Reading a nanobody interface on a PIN-family toxin, one mutation at a time

What makes one nanobody sequence suit a protein surface better than another? The target here is the toxin component of a toxin-antitoxin system from Burkholderiales, a member of the PIN family, whose members are typically RNA-cutting enzymes.

Target sequence: MKPALRVVLDTNVVLSALVFGGGPAARVRSGWQSRRIVPLASSATVGELLRVLAYPKFKLTANAQEDLLADYLPYVQIVKIPNSPPIVPPCRDPFDLPFLHLAIAGKARALVSGDKDLLVLDGAPGLCRVFAVEAFCREVLGE

The binder is a nanobody, a single antibody domain that reaches its target mainly through three loops, CDR1, CDR2 and CDR3.

Starting binder sequence: DVQLQASGGGSVQAGGSLRLSCVASQNIEQRFVPGWYRQVPGSQRERVALIVYAFPIIAGSVEGRFTISRDNAKNSIYLQMNNLKPEDSAVYYCRARSFQSYWGQGTQVTVSS

Predicted structure:
């Protein structure tokens, strides 16, 4: 039995996979449902997901938010980030730091994002590969 | 399989407080969405509060009066109910939602005017 691949999914990837039913994000969701991947999360990234799910523009009732969380959280592994967080590559957007801390502290094999500020870090020493969603599906999930 | 044991209900006058407890038979820190629900006979169960990891989500009808908390070492979640009103009278259930839902047996809360 192969161990599940440890991955960090940025908030927009998770949101797209939970809210929208098609495309590469749906293939990522299928990956965690089948236990091919284990999404990692931290306190900071969980908090961000909860805030984003509550945005009025998504028009999600509280019941719908609960249902979406129940389709994700049972598959997630929570990682405790040290108070002295790991050293990360320089990044332009401080809101991206929690994903970098999580990827390193959680020993992720991949970080999946559509954010150019994260994607530019692919290849940085000490960091896993960084994939756009479609590339992750094609190159890692073999789809 | 997760077993949940709810306790702490009782009778109280309006304006009073109660604290409900729910003890799980295993750790529910990860992979679960724990919460409290309530039901008046003849009505659907309504969500009162959830706690996602460390983040509470409180129903608007009880916001400012109820708080949810957890003690992961004791596999427990709690509902602190302050400034209780007669309309809060119900059977309160804890739930740990994962791949399926696990429910406690319920504890009666009765608030007299």
């Amino acid at each position: 039995m192969k161990p599940a691949l440890r991955v960090v999914l940025d908030t927009n990837v998770v949101l797209s996979a939970l809210v929208f039913g098609g495309g590469p994000a749906a293939r990522v969701r299928s990956g965690w449902q089948s236990r091919r991947i284990v999404p990692l999360a931290s306190s900071a990234t969980v908090g961000e997901l909860l805030r984003v799910l509550a945005y009025p523009k998504f028009k999600l009732t509280a019941n719908a938010q609960e249902d979406l969380l129940a389709d994700y959280l049972p598959y997630v592994q929570i990682v405790k980030i040290p108070n002295s967080p790991p050293i990360v590559p320089p990044c332009r957007d401080p809101f991206d730091l929690p994903f970098l801390h999580l990827a390193i502290a959680g020993k992720a094999r991949a970080l999946v994002s559509g954010d150019k500020d994260l994607l530019v870090l692919d290849g940085a020493p000490g960091l896993c590969r960084v994939f756009a969603v479609e590339a992750f599906c094609r190159e890692v999930l073999g789809e | 399989d997760v077993q949940l044991q709810a306790s702490g209900g009782g009778s109280v006058q309006a304006g009073g407080s109660l604290r409900l407890s729910c003890v799980a038979s295993q750790n529910i820190e990860q992979r679960f969405v724990p919460g409290w629900y309530r039901q008046v006979p003849g009505s659907q169960r309504e969500r009162v509060a959830l706690i996602v990891y460390a983040f509470p989500i409180i129903a608007g009808s009880v916001e400012g009066r109820f708080t949810i908390s957890r003690d992961n070492a004791k596999n427990s979640i709690y509902l602190q109910m302050n400034n209780l009103k007669p309309e809060d009278s119900a059977v309160y259930y804890c739930r740990a939602r994962s791949f399926q839902s696990y429910w406690g047996q319920g504890t009666q809360v009765t608030v007299s005017s």

Residues are numbered sequentially along each chain as shown, not by an antibody scheme. The site combines helices and loops. One part is greasy, with the target's Val46, Leu50 and Leu73. Another is acidic, with Glu66 and Asp67. Ser43 adds a polar spot, and the loop from Val76 to Lys80 lines an edge. In the starting model, binder Arg47, Arg95 and Arg97 form salt bridges with Glu66, CDR2 covers the greasy part and Ser43, and CDR1 lies along Leu73, Pro74 and Ile78.

Both the structures and the verdicts below are computed; nothing was measured. Each step is compared with the reference, the best design so far, and a variant predicted to be better replaces it.

Step 1. Up, down or flat: how does Phe55His, in CDR2, affect predicted binding? Up, and by a large margin, so His55 enters the reference. Phe55 packs on the target's Ser43, Val46, Gly47 and Leu50. His55 keeps most of that packing and adds hydrogen bonds to Ser43 and to the backbone of Ser43 and Gly47. A likely reason is that histidine is both flat and polar, suiting a patch that is only partly greasy.

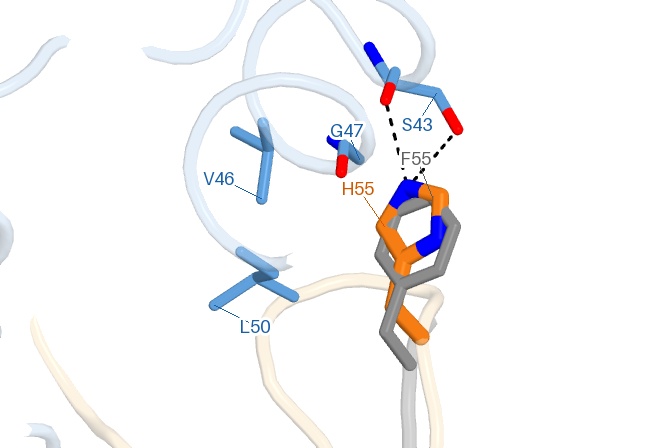
Close-up of Phe55His with the target's Ser43, Val46, Gly47 and Leu50; the old side chain is gray, the new one orange and the target's residues blue. Only one of the repeated predictions is pictured each time, with dashes for its possible hydrogen bonds; the text follows the consensus of the predictions, so the two can differ.

Step 2. Is the Val33Gln variant, changed in CDR1, predicted to bind more strongly? No, it is expected to bind more weakly, and the reference stays. Val33 only grazes the target's Leu73, and Gln33 actually rests on it more firmly. Elsewhere, though, binder Gln30 loses its hydrogen bond to the backbone of Ile78, and Arg47 loses contacts with Ala62 and Asn63. Perhaps a polar side chain gains little beside leucine.

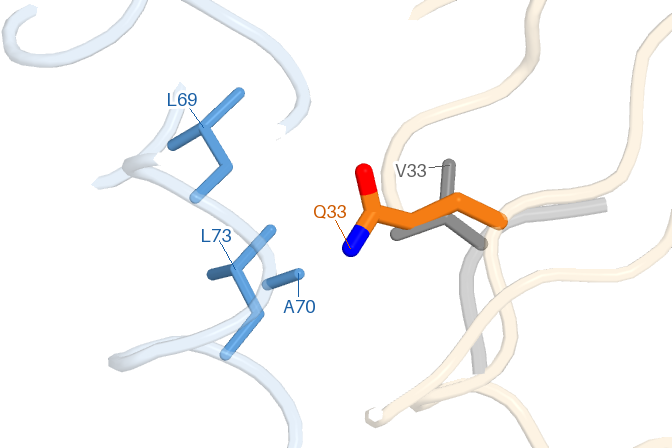
Close-up of Val33Gln with the target's Leu69, Ala70 and Leu73.

Step 3. With Ala54Asp, in CDR2, is binding tightened or loosened? Tightened, the model predicts, and Asp54 joins the reference. Ala54 has only a marginal contact with the target's Ser43, while Asp54 forms a hydrogen bond with it. The probable gain is simple: alanine's side chain cannot hydrogen-bond, and aspartate's can.

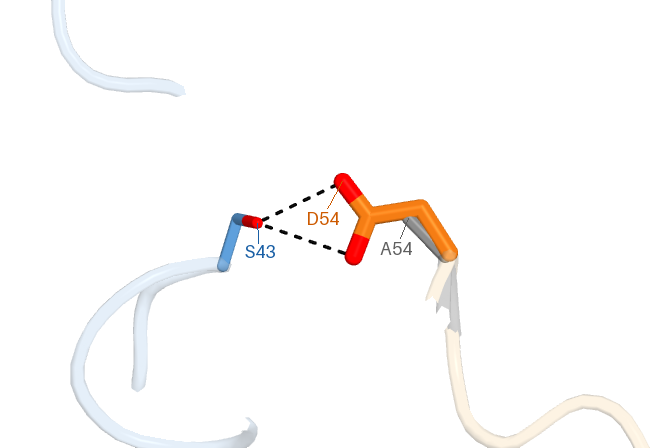
Close-up of Ala54Asp with the target's Ser43.

Step 4. True or false: Arg31Phe, in CDR1, would boost the binder's affinity for the target? False; predicted affinity drops sharply, and the reference is unchanged. Arg31 hydrogen-bonds to the backbone of the target's Pro74 and packs against that residue. Phe31 finds no stable contact at all. Phenylalanine's side chain cannot replace the hydrogen bond, which plausibly explains much of the loss.

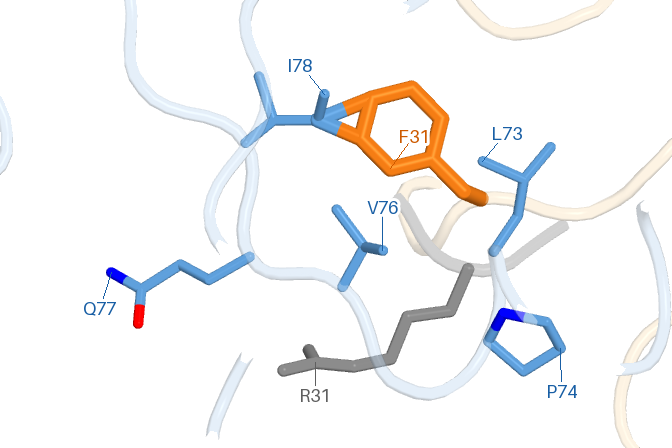
Close-up of Arg31Phe with the target's Leu73, Pro74, Val76, Gln77 and Ile78.

Step 5. Val33Gln returns, now alongside both His55 and Asp54: better, worse or tie? A tie, by prediction, so the reference holds. This time Gln33 packs on the target's Glu66 and hydrogen-bonds to its backbone, and neighboring Phe32 gains contacts with Leu73, Pro74 and Ile78. Against that, binder Gln30, Arg31 and Arg47 each lose some packing. The gains and losses may roughly cancel.

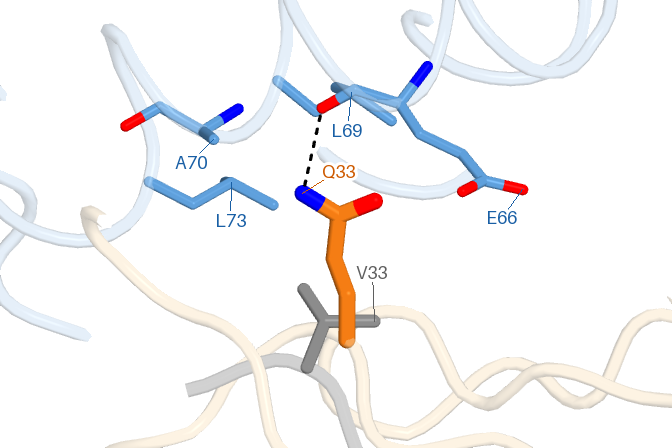
Close-up of Val33Gln with the target's Glu66, Leu69, Ala70 and Leu73.

Step 6. Up, down or flat: what does Gln30Val + Ser98Gly, pairing CDR1 with CDR3, do to predicted binding? Down, so neither mutation is kept. Val30 still packs on the target's Ile78 but loses Gln30's hydrogen bond to that residue's backbone, as a nonpolar side chain must. Position 98 has only slight contact before and after. The lost hydrogen bond is a reasonable suspect, though the pair was not separated.

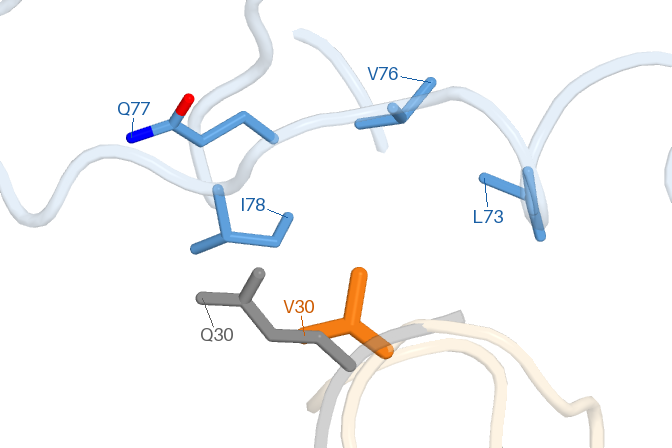
Close-up of Gln30Val with the target's Leu73, Val76, Gln77 and Ile78.

Step 7. Is the Arg31Asn + Ser98Gly variant, again pairing CDR1 with CDR3, predicted to bind more strongly? Yes, it is, and both mutations enter the reference. Asn31 keeps the packing on the target's Pro74 and the hydrogen bond to its backbone, and adds one to the backbone of Val76. Binder Val33 now packs on Leu73 as well. Asparagine's compact polar side chain seems to suit this stretch of backbone, but Gly98's share of the gain is unknown.

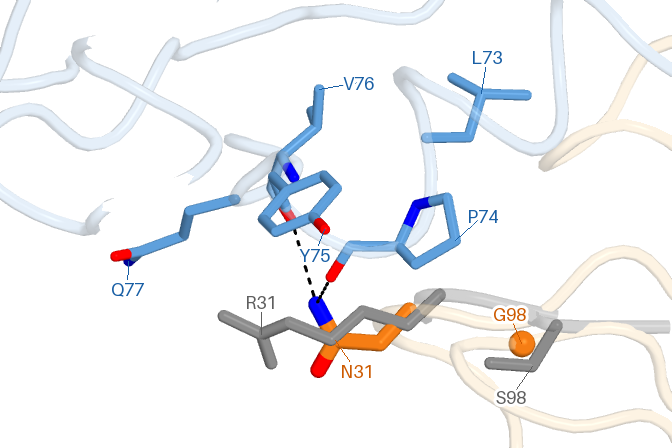
Close-up of Arg31Asn + Ser98Gly with the target's Leu73, Pro74, Tyr75, Val76 and Gln77.

Step 8. With Tyr53Gln + Arg97Gly, in CDR2 and CDR3, is binding tightened or loosened? Loosened, according to the model, and the reference stays. Gln53 swaps packing on the target's Ser43 and Ile78 for a hydrogen bond to the backbone of Ile78. Gly97 gives up Arg97's salt bridges with Glu66 and Asp67, and the whole binder shifts its pose. Losing a positive charge beside two acids probably hurts, but the two mutations cannot be told apart here.

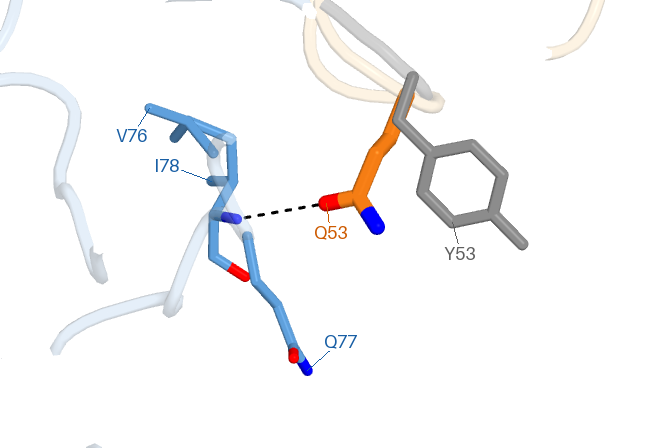
Close-up of Tyr53Gln with the target's Val76, Gln77 and Ile78, the old binder laid onto the new pose.

Step 9. True or false: Phe32Thr + Tyr53Leu, in CDR1 and CDR2, would boost affinity? False; affinity is predicted to stay level, and the reference is kept. Position 32 has no stable target contact with either residue. Leu53 still packs on the target's Ile78 and exchanges Ser43 for Val46. One greasy side chain replacing another may be why little changes.

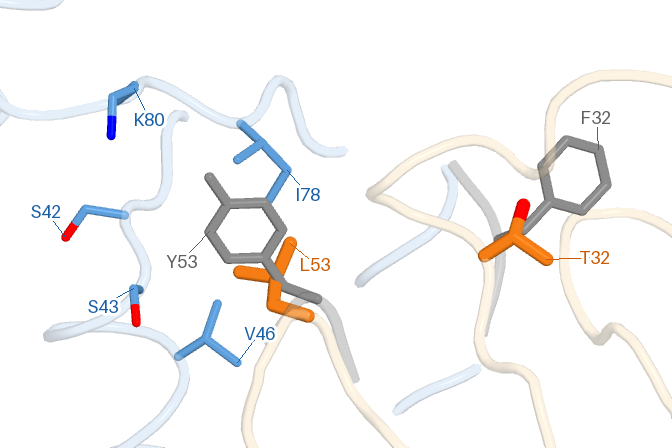
Close-up of Phe32Thr + Tyr53Leu with the target's Ser42, Ser43, Val46, Ile78 and Lys80.

Step 10. Val33Gln + Pro56Lys, in CDR1 and CDR2: better, worse or tie? Another predicted tie, with nothing carried forward. Gln33 packs on the target's Leu69 and Leu73, where Val33 packs on Leu73 alone. Lys56, like Pro56, touches nothing steadily. Binder Arg47 loses its contacts with Ala62, while Asn31 gains a hydrogen bond to the backbone of Leu73, so the contacts point both ways.

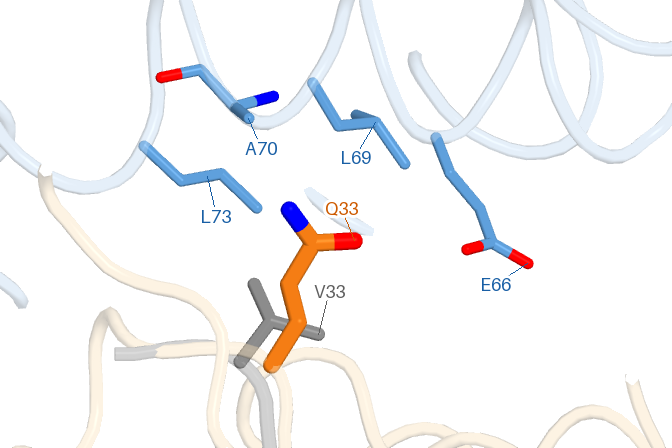
Close-up of Val33Gln with the target's Glu66, Leu69, Ala70 and Leu73.

Step 11. Up, down or flat: how does Asn31Asp, in CDR1, affect predicted binding? Down, and steeply; Asn31 remains in the reference. Asp31 loses the hydrogen bonds to the backbone of the target's Pro74 and Val76 and keeps only a faint contact with Pro74. The two side chains are nearly the same size, so the added negative charge is the likely culprit.

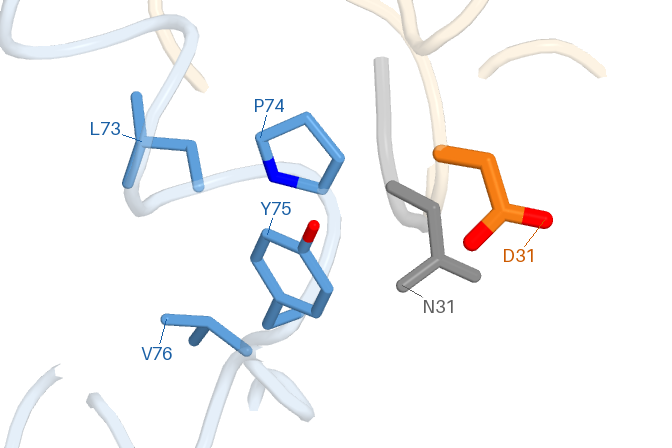
Close-up of Asn31Asp with the target's Leu73, Pro74, Tyr75 and Val76.

Step 12. Is the Leu50Phe + Arg95Pro variant, changed in CDR2 and CDR3, predicted to bind more strongly? No, it is expected to be much weaker, and the reference stands. Binder Phe50 moves its packing from the target's Glu66 to Leu69. Pro95 makes no stable contact, so Arg95's salt bridge with Glu66 disappears. That lost charge pairing is a plausible cause, but the bulkier Phe50 may share the blame.

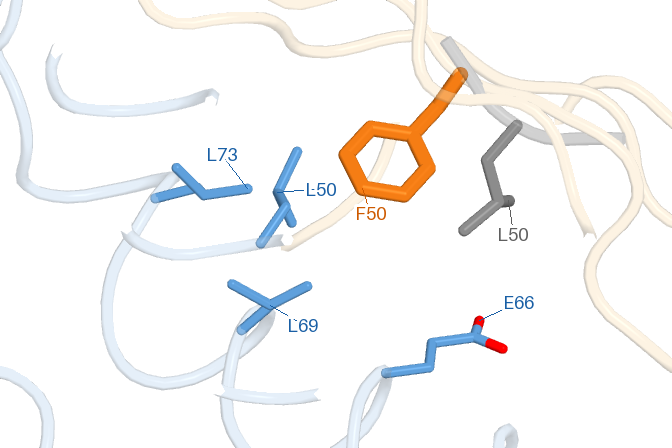
Close-up of Leu50Phe with the target's Leu50, Glu66, Leu69 and Leu73.

Step 13. Val33Gln is tried alone on the present reference: is binding tightened or loosened? Loosened, by prediction, so Val33 stays. Gln33 still packs on the target's Leu73, but binder Gln30 loses its hydrogen bond to the backbone of Ile78 and Arg47 loses its contacts with Ala62. As in step 2, a polar side chain appears to bring no advantage beside leucine.

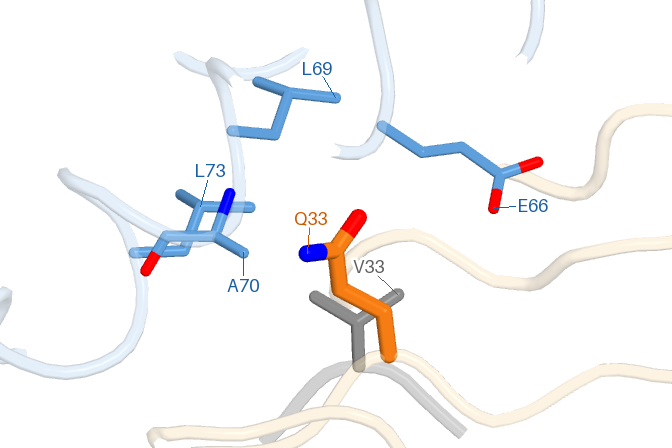
Close-up of Val33Gln with the target's Glu66, Leu69, Ala70 and Leu73.

Step 14. True or false: Phe32Thr alone, in CDR1, would boost affinity? False; the prediction is level, and the reference does not move. Neither Phe32 nor Thr32 has a stable target contact, which fits the result. Some contacts shift elsewhere, including the loss of Gln30's hydrogen bond, without a visible net effect. Since step 9 also came out level, adding Tyr53Leu seems to cost little.

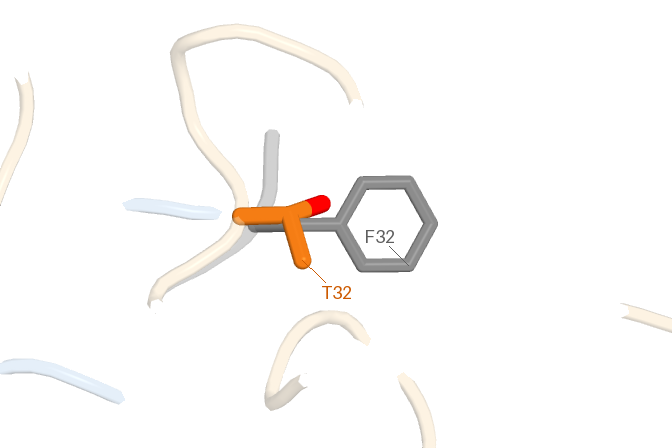
Close-up of Phe32Thr, with no target residue near enough to be drawn.

Step 15. Gln30Ile, in CDR1: better, worse or tie? Worse, the model predicts, and Gln30 is retained. Ile30 packs on the target's Ile78 but cannot make Gln30's hydrogen bond to its backbone. Nearby, binder Asn31 also loses its hydrogen bond to the backbone of Val76. Greasy contact alone does not seem to compensate.

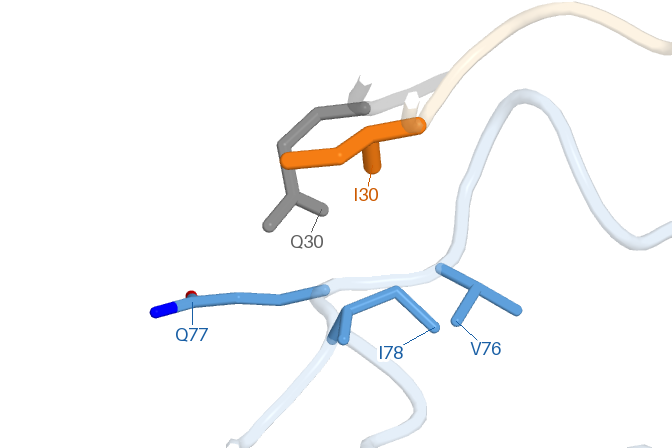
Close-up of Gln30Ile with the target's Val76, Gln77 and Ile78.

Step 16. Up, down or flat: where does Asp54Gly + Phe99Tyr, in CDR2 and CDR3, take predicted binding? Far down, so both residues revert. Gly54 has no side chain to hydrogen-bond with the target's Ser43. Tyr99 keeps its packing on Tyr75 but loses Arg35 and Pro74. Either loss could matter, and this step does not divide them.

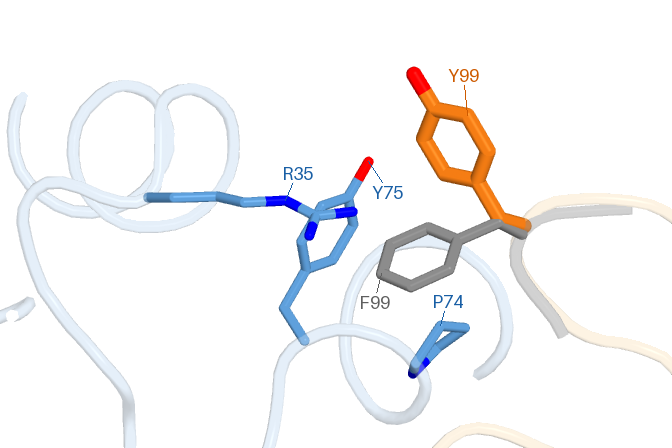
Close-up of Phe99Tyr with the target's Arg35, Pro74 and Tyr75.

Step 17. Is the Asp54Glu + Arg97Ser variant, in CDR2 and CDR3, predicted to bind more strongly? No, it is predicted to bind far more weakly, and the reference stays. Glu54 preserves the hydrogen bond to the target's Ser43. Ser97 has no stable contact, losing the salt bridges with Glu66 and Asp67 and the packing on Ala70. The contacts therefore point towards the missing positive charge, though not conclusively.

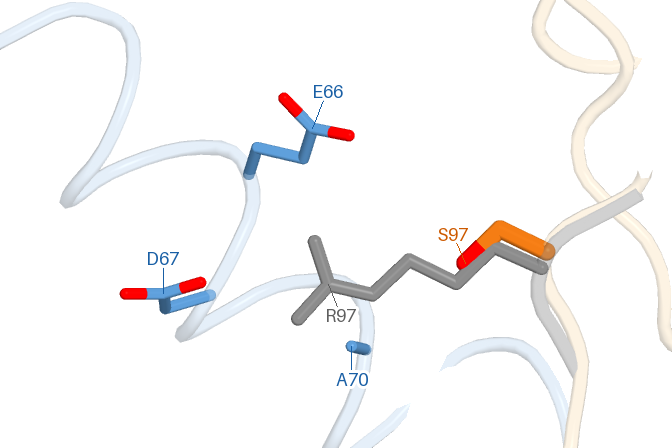
Close-up of Arg97Ser with the target's Glu66, Asp67 and Ala70.

Step 18. With Gln30Phe, in CDR1, is binding tightened or loosened? Loosened considerably, by prediction, and Gln30 stays. Phe30 packs on the target's Ile78 but, like valine and isoleucine before it, cannot form the hydrogen bond to its backbone. Its larger size may add to the problem.

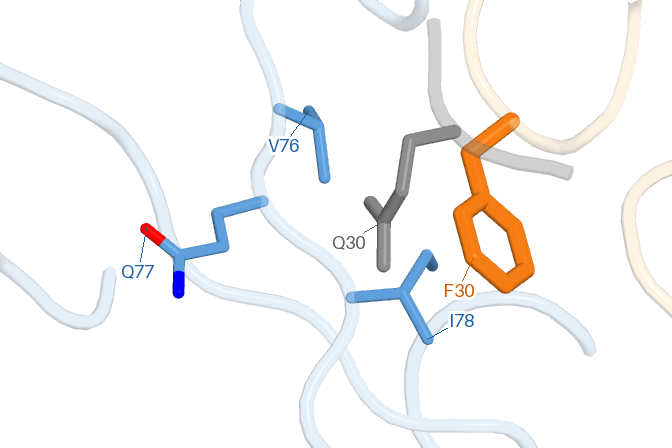
Close-up of Gln30Phe with the target's Val76, Gln77 and Ile78.

The best design overall is the reference set in step 7, which carries Arg31Asn + Ala54Asp + Phe55His + Ser98Gly. It is predicted to bind far better than the starting design.

Final binder sequence: DVQLQASGGGSVQAGGSLRLSCVASQNIEQNFVPGWYRQVPGSQRERVALIVYDHPIIAGSVEGRFTISRDNAKNSIYLQMNNLKPEDSAVYYCRARGFQSYWGQGTQVTVSS

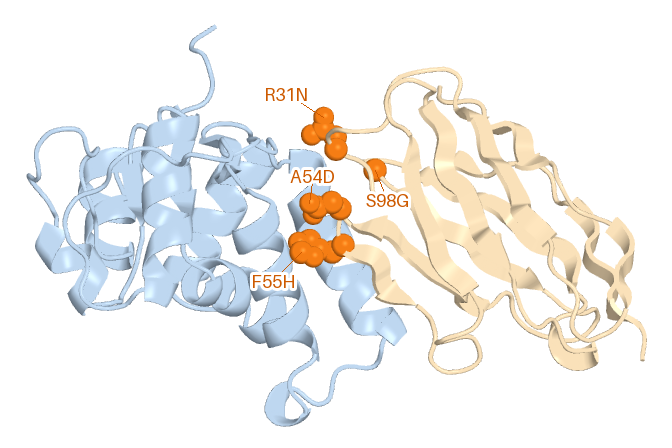
The whole final complex, with the target in pale blue, the binder in pale orange and the side chains that differ from the start as orange spheres.

So what does this target want from a binder? In CDR2, the predictions favor polar side chains around the target's Ser43: His55, which also packs on the greasy surface beside it, and Asp54. In CDR1, they favor side chains that can hydrogen-bond to the backbone of the loop after Leu73. Gln30 outranks every greasy replacement tried, although valine was tested only alongside Ser98Gly. Position 31 suits a neutral, polar asparagine, while phenylalanine and aspartate both look very costly. Val33 is best left alone, since glutamine ranges from level to worse and never helps.

Against the acidic patch of Glu66 and Asp67, the predictions favor keeping the positive charges of Arg95 and Arg97. Every loss there came with a second mutation, so that advice is sensible rather than proven. The same caution covers Leu50 and Phe99. Position 32 tolerates threonine, and Tyr53 seems to tolerate leucine. Above all, avoid trading a hydrogen bond for grease along the CDR1 edge, placing a negative charge at position 31, or stripping positive charge from CDR3.